The starting design is a nanobody modelled against an acyltransferase from Halobacteria.

The target sequence: MTHRNADDKDLDTPSRTGVFVAQTETEREDAFSIRRTVFVEEQDVAEELEWDEHDEPDADATHLVAYDDGTVVGAARVRAYDEETAKIERVVVAADRRESGWGRRIMTTAEQEAEEMGFSKVILNAQIRVQPFYESLGYEAFGDEFMDAEIPHISMRKRL

The starting nanobody, numbered sequentially rather than by an antibody scheme: QVQLQESGGGLVQAGGSLRLSCAASERDFSDYNVGWFRQAPGREREFLAQILAGDGKTYYAESVKDRTTISRDNAKNTVYLEMNNLNADDTGIYFCAADNPLYSDNINGYDYWGQGTQVTVSS

Here is the predicted structure of the unmutated complex.
């Protein structure tokens, strides 16, 4: 008997729950699809502003994708900012999964990935209204408040 | 899931004032940031004001800050937008929006949106 005779119908589409580094083309497409759904379709970010050079296949960015029992529920992007600092960007959670802890799970994984890549610090830009979320994760604000598209923002950082 | 309902729109004379209310289906609206936006015909949606959960700090778009007040009444679970000295350019659909500051993403926009209320300013 050989493995070729085994029934494998469910082995090729496993249900997953968690936050993962996108390593396949399908996983990258899933991360991009939830970003489109949330930023472009829900929040009216212009298409040309959402996508940039860090999304290209040969860019140095690491993409994260979150699944809840196989359903795409979130994403984030991690890239080098300087030799010691990673930048976390494009953090999204699906509308029907907000306030369930997915944002914290995504950020925790992004920080772990930044540390494994050799960075000792993380930086991000936050809208002021969600500054408490990042403070609860150990980030501190720095610099001046600034307006982007008339929405107040603040830079935030965390030592890993 | 939070459902938002705006009220207080309608026809207003130029030079007059508006007072809009944003109520939430959830009991504890005090844990939410709340913002007000508007959209005039043929124009992009425009931020007007926001009030933060917790300390209640307020922020205003520069174009309206001298005639606009956002406020919160936690006992009534309601956020208000008042705007004075209205003119025809204030005609549009006004939306409230909300999110919980502990669970949002780090880039854009509010998580929950009302369906909007029409304000029409006549001369």

The binder gathers Asn33 of CDR1, Leu52 of CDR2, and Asp99 and Tyr110 of CDR3 around Arg129, on a target loop. Elsewhere CDR3 reaches the target's Phe39, Arg98, Pro132 and Phe133, while framework Phe47 lies against target Glu150 and Ile151. All structures here are computed, and each change in binding reflects how a model judges the variant's interface, not a measurement. Each round edits the parent sequence, meaning the best design so far.

What is the best estimate for N100S in CDR3: does it strengthen, weaken or preserve binding? It weakens binding, by this estimate. The binder's Asn100 only grazes target Glu99, yet with serine the model cannot place the binder reliably. So faint a contact does not explain the loss, though asparagine may help shape the loop. The edit is dropped.

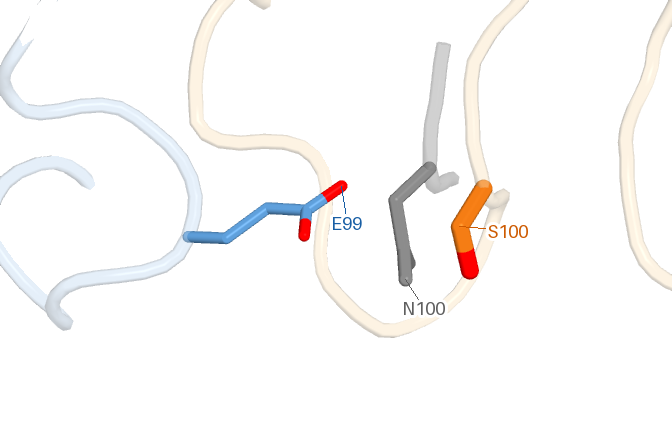
N100S near target Glu99, with the old side chain in gray, the new one in orange and target residues in blue. These views use one predicted model apiece and draw its polar contacts as dashes; the text counts only contacts that most of the models share.

Would P101I, next along CDR3, likely compromise the binder's hold? Yes, and severely, the model predicts. The binder's Pro101 rests against target Pro132 and forms a backbone-to-backbone hydrogen bond with Phe133, both in a helix. With isoleucine, no dependable pose emerges. Proline's ring restricts the backbone and may preset the loop for these contacts, which a branched hydrophobic side chain cannot do. Proline stays.

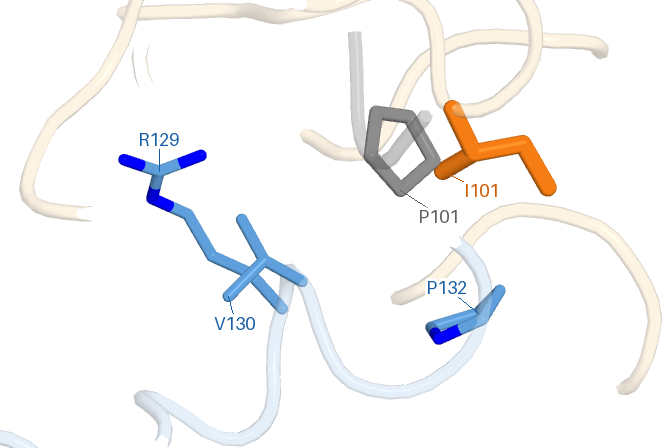
P101I with target Arg129, Val130 and Pro132.

Are the CDR3 edits N106S and N108Y together harmful or helpful to the complex? Neither; they are predicted to be roughly neutral. Ser106 touches target Arg98, where Asn106 has no consistent partner. Tyr108 lies against target Phe39, as Asn108 does, and adds a backbone hydrogen bond to Gln127. The binder's Arg45 also gains a bond to the backbone of target Glu42. These extra contacts bring no clear advantage, and the parent sequence is unchanged.

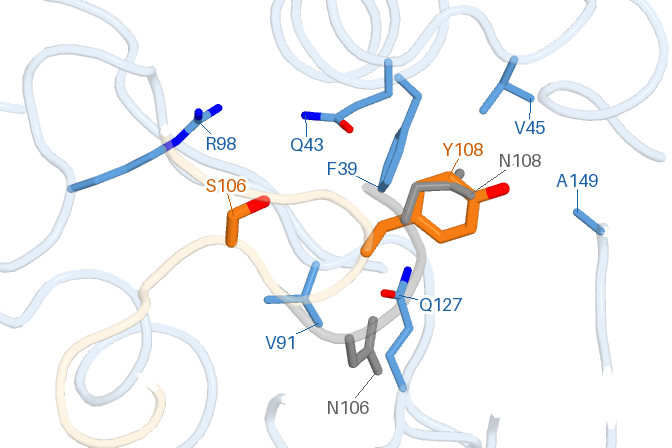
N106S and N108Y with target residues including Phe39, Arg98 and Gln127.

Does N33T in CDR1 strengthen, weaken or preserve binding? The estimate is that it weakens it. The binder's Asn33 leans on target Arg129 and hydrogen-bonds to its backbone, whereas the threonine variant has no reliable placement. Threonine can also form hydrogen bonds, but its shorter, branched side chain probably cannot reproduce the amide's reach. Asparagine is retained.

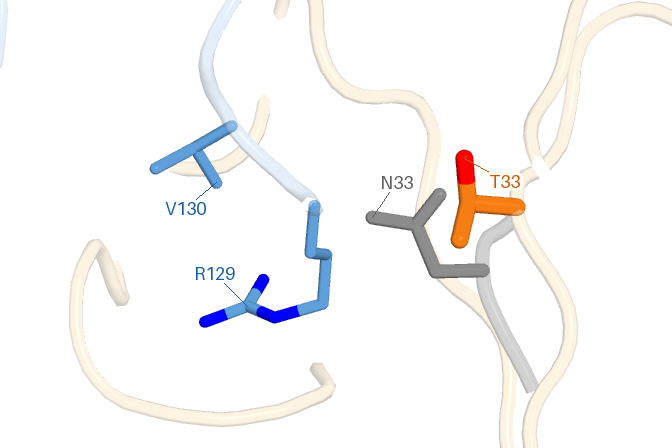
N33T with target Arg129 and Val130.

Would Y59L in CDR2, combined with S104R in CDR3, likely loosen the binder's grip? Yes, it would likely loosen. The binder's Tyr59 lies across target Ile128 and Pro152 and hydrogen-bonds to Glu145, while Ser104 brushes Arg129, Val130 and Phe133. The variant's pose is uncertain. A bulky, positive arginine beside target Arg129 could crowd or repel it, but the effect cannot be separated from that of Y59L. Neither edit is kept.

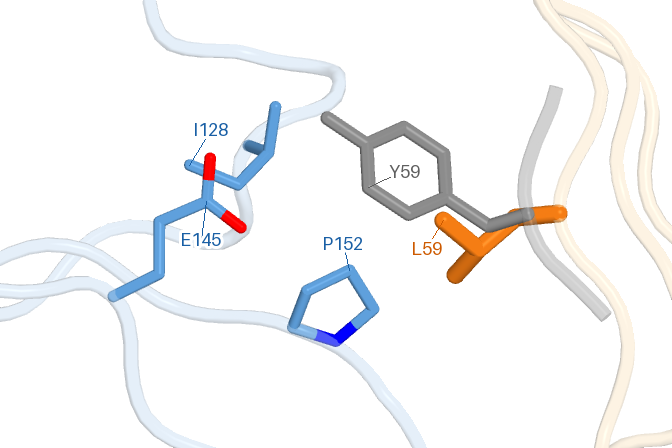
Y59L with target Ile128, Glu145 and Pro152.

Is the CDR3 pair Y103K and N108A harmful or helpful? Helpful, according to the prediction. Lys103 settles against target Glu99, which Tyr103 hardly reaches, and a positive side chain plausibly suits that acidic neighbour. Ala108 keeps the contact with target Phe39 and gains the backbone bond to Gln127 also seen with tyrosine, so that bond needs no large side chain. The gain belongs to the pair, and comes despite the binder losing Pro101's bond to Phe133, Leu102's packing on Pro132 and Asp111's packing on Arg98. Both edits enter the parent sequence.

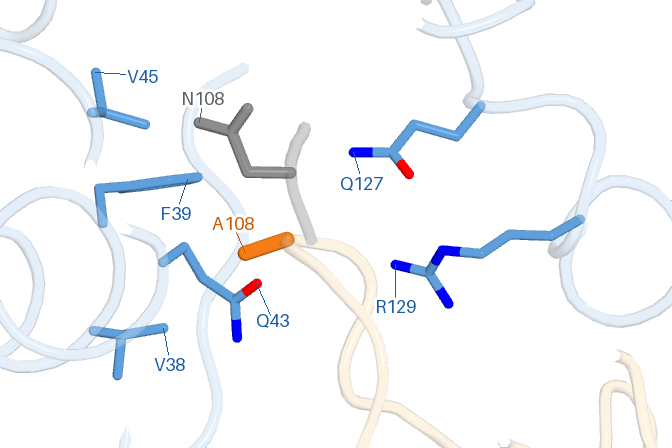
N108A with target residues including Phe39, Gln127 and Arg129.

Taken together, do Y59N in CDR2 and L102F and D105E in CDR3 strengthen, weaken or preserve binding? They strengthen it, by this estimate. Phe102 presses on target Pro132, which Leu102 now only skims, and aromatic rings often stack well on proline. Asp105 already bonds to the backbone of target Glu99, Trp102 and Gly103. The longer Glu105 lies along more of that stretch and bonds to the backbone from Glu99 through Trp102, where amide groups could cradle its carboxylate.

Asn59 retains only target Pro152, giving up the tyrosine's contacts with Ile128 and Glu145. Elsewhere, the binder's Pro101 recovers its bond to Phe133, Arg45 packs against Asp44 and Asp99 against Arg129, while Phe47 leaves Pro152 and Asn106 loses a backbone bond to Arg129. No single edit can claim the improvement, and all three are carried forward.

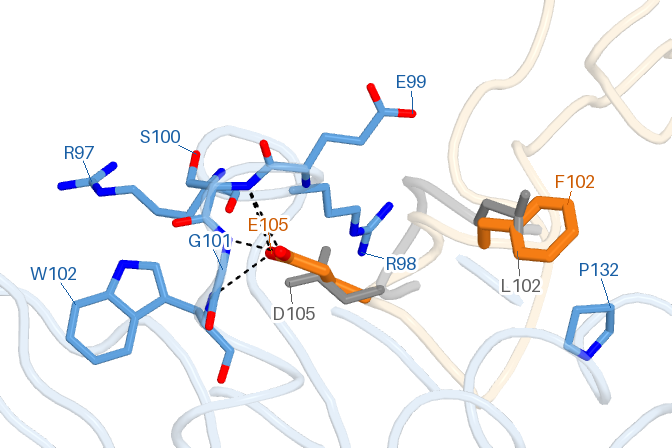
D105E and L102F with the target stretch from Arg97 to Trp102, and Pro132.

Would N100S likely compromise the hold of this updated parent sequence? Yes, and the predicted loss is large. The binder's Asn100 still scarcely meets target Glu99, and Ser100 has no lasting contact at all, although Asn106 regains its backbone bond to target Arg129. The contacts again offer little explanation, but a loss in both backgrounds suggests that asparagine supports CDR3 from within. It stays in place.

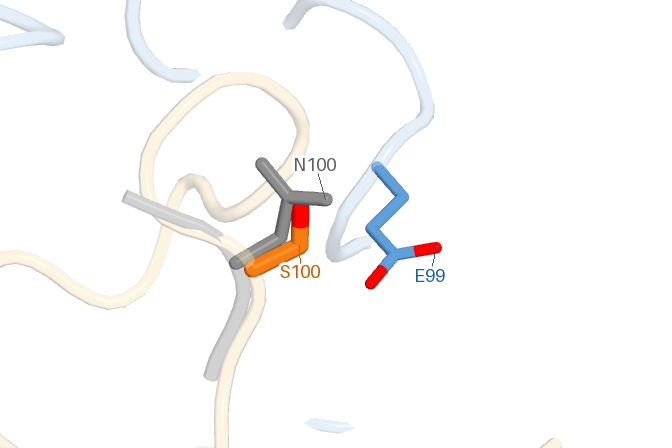
N100S in the updated parent sequence, with target Glu99.

Is L52Y in CDR2 harmful or helpful to the complex? It is computed to be helpful. Both leucine and tyrosine sit against target Arg129, but an aromatic face can attract arginine's flat, positive group in a way that leucine cannot. The binder's Arg27 also gains a salt bridge to target Glu99, so part of the benefit may be indirect. Tyr52 joins the parent sequence.

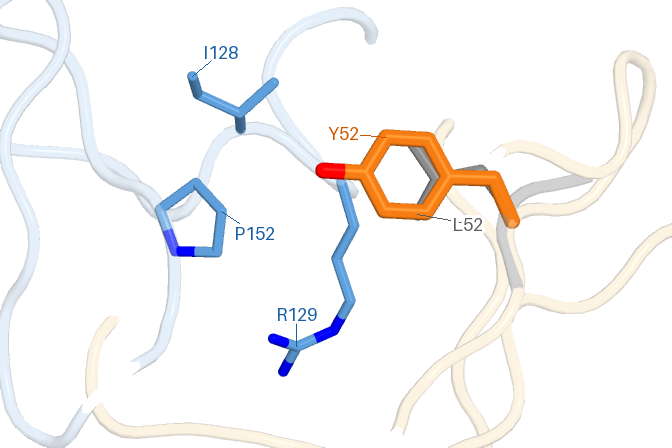
L52Y with target Ile128, Arg129 and Pro152.

What is the best estimate for Y32V in CDR1 together with N100D and Y110G in CDR3? Binding weakens greatly, by this estimate, and the model finds no trustworthy pose. In the parent sequence, Tyr32 hydrogen-bonds to target Glu99, Asn100 grazes Glu99 and Val130, and Tyr110 rests on Arg129 while its backbone bonds to Gln43. Valine lacks the hydroxyl, aspartate brings negative charge near Glu99, and glycine removes the ring. Any of these could contribute, and all are discarded.

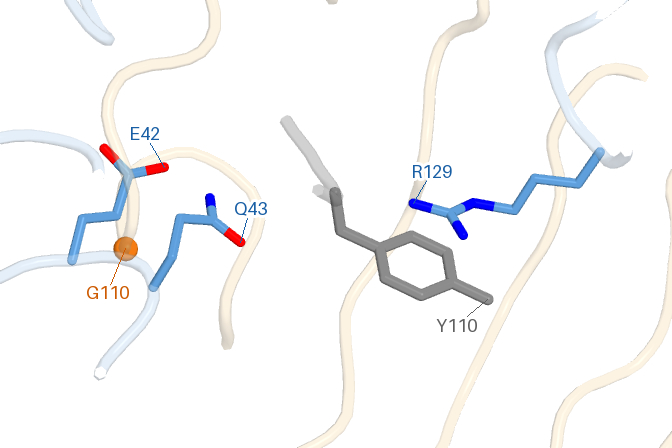
Y110G with target Glu42, Gln43 and Arg129, the variant overlaid on the parent sequence's pose.

Would G109E with Y110R, neighbours in CDR3, likely compromise the hold? Yes, the predicted hold suffers badly, and the placement becomes uncertain. The binder's Gly109 lightly touches target Gln43, Gln127 and Arg129, where a glutamate might not fit. Arginine at position 110 would replace the ring on target Arg129 with a like charge. The blame cannot be divided, and the parent sequence stands.

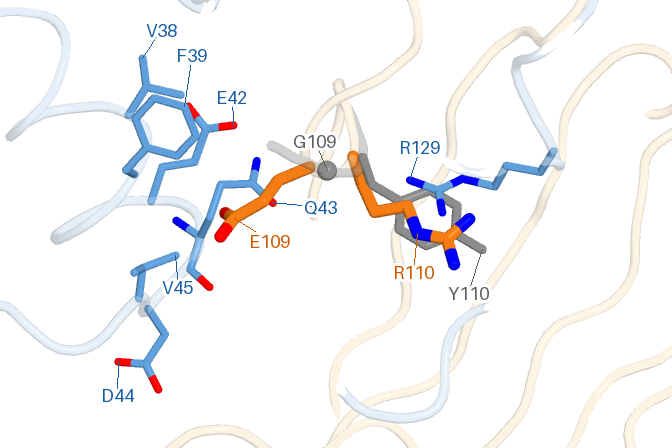
G109E and Y110R with target residues including Phe39, Gln43 and Arg129, the variant overlaid on the parent sequence's pose.

Is R27F in CDR1 harmful or helpful? Very harmful, in the model's view. The binder's Arg27 forms a salt bridge with target Glu99, while uncharged Phe27 finds no stable partner. Over in CDR3, Ile107 also loses its packing on target Arg90 and its backbone bond with Val91. The charge pair may therefore help seat the binder beyond CDR1 itself. Arginine is kept.

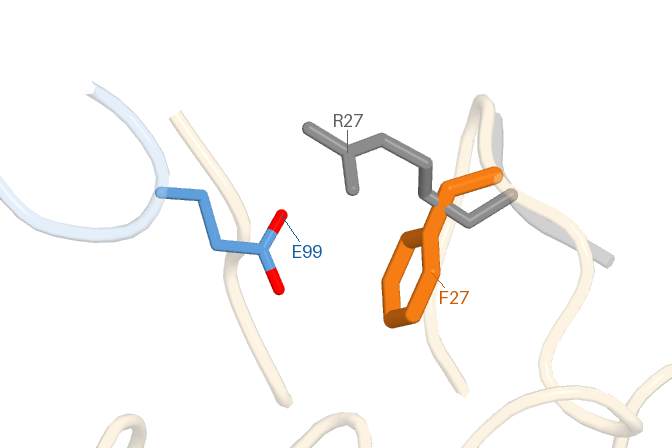
R27F with target Glu99.

Does Y110Q alone strengthen, weaken or preserve binding? It sharply weakens it, by this estimate. The binder's Tyr110 bonds to target Gln43 through its backbone and covers Arg129, but the glutamine variant cannot be placed with confidence. Glutamine could in principle make the same backbone bond, which points to the missing ring as the likelier cause. The edit is set aside.

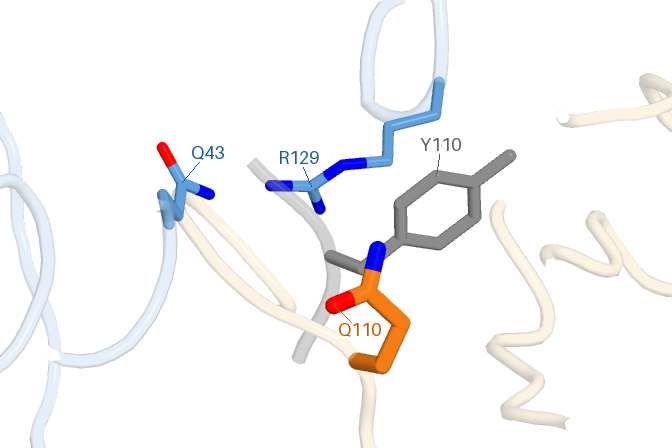
Y110Q with target Gln43 and Arg129.

Would Y110D likely compromise the binder's hold? Yes, a steep loss is predicted, again without a dependable pose. Aspartate might seem a natural partner for target Arg129, but the binder's Asp99 already supplies a salt bridge there. A short acid probably cannot replace the broad surface that Tyr110 lays against the arginine. Tyrosine remains.

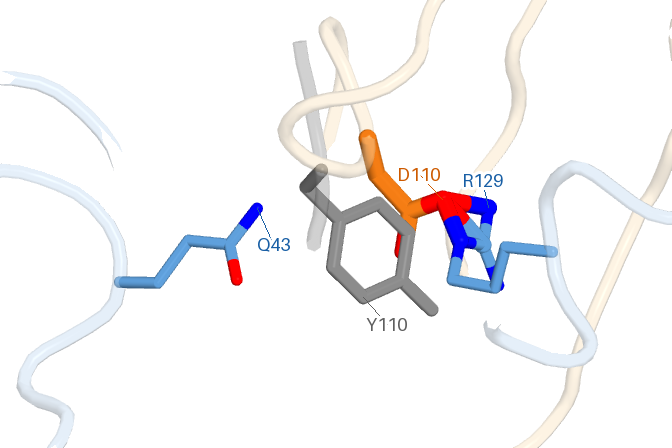
Y110D with target Gln43 and Arg129.

Are Y110I and Y112F, both in CDR3, harmful or helpful together? They are predicted to be very harmful. In the parent sequence Tyr110 sits on target Arg129 and Tyr112 on Glu99, whereas the variant has no convincing pose. Isoleucine is hydrophobic but lacks a flat aromatic face, and phenylalanine lacks only tyrosine's hydroxyl. Earlier rounds cast suspicion on position 110, though this pair alone cannot settle the matter. The pair is not adopted.

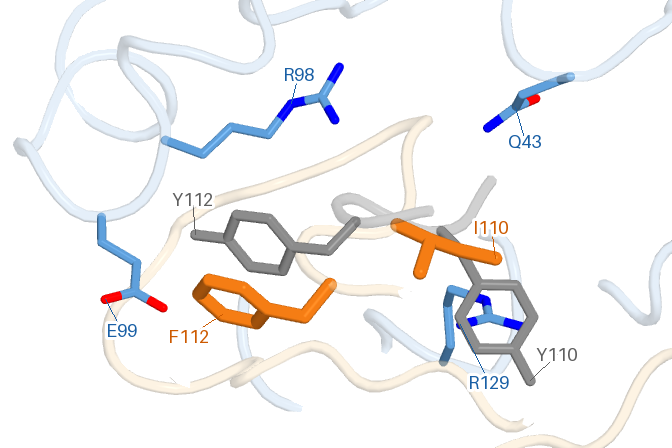
Y110I and Y112F with target Gln43, Arg98, Glu99 and Arg129.

Does Y112F by itself strengthen, weaken or preserve binding? It strengthens it, by this estimate. The binder's Tyr112 lies against target Glu99, and Phe112 spans both Arg98 and Glu99, although neighbouring Asp111 loses its salt bridge to Arg98. Without the hydroxyl, the ring may nestle better along these long side chains. The edit is kept, and its outcome implicates Y110I in the previous round's loss.

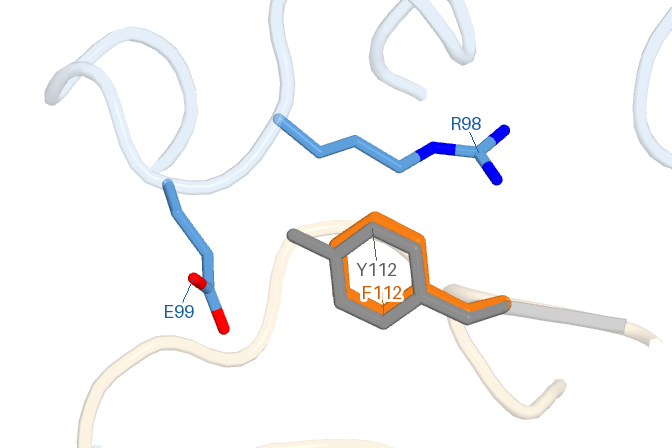
Y112F with target Arg98 and Glu99.

The best design overall carries L52Y, Y59N, L102F, Y103K, D105E, N108A and Y112F. It is predicted to bind far better than the starting design, with a confidently modelled interface.

Its sequence: QVQLQESGGGLVQAGGSLRLSCAASERDFSDYNVGWFRQAPGREREFLAQIYAGDGKTNYAESVKDRTTISRDNAKNTVYLEMNNLNADDTGIYFCAADNPFKSENIAGYDFWGQGTQVTVSS

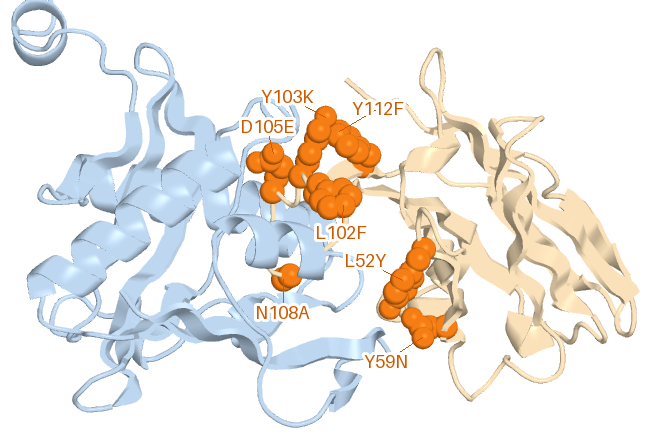
The whole final complex, with the target in pale blue, the binder in pale orange and side chains that differ from the start as orange spheres.

The predictions favor a binder that surrounds target Arg129 with tyrosines at 52 and 110, the salt bridge from Asp99, and Asn33 bonding to its backbone. At the target's Arg98 and Glu99, they favor the positive charge of Arg27 and the plain ring of Phe112, with Tyr32 and Lys103 alongside. The target helix bearing Pro132 and Phe133 appears to suit a rigid Pro101. Phe102 on that helix, Glu105 bonding to the backbone of target Glu99 and Gly103, Ala108 against Phe39 and Asn59 on Pro152 also belong to the favored design, though each arrives with other edits.

The predictions argue against trading Tyr110 for a nonaromatic side chain, removing the charge at 27, giving up Pro101, or shortening Asn33 or Asn100. Above all, they favor keeping aromatic faces against the target's Arg129 while preserving the residues that seem to hold CDR3 in shape, even one that scarcely touches the target.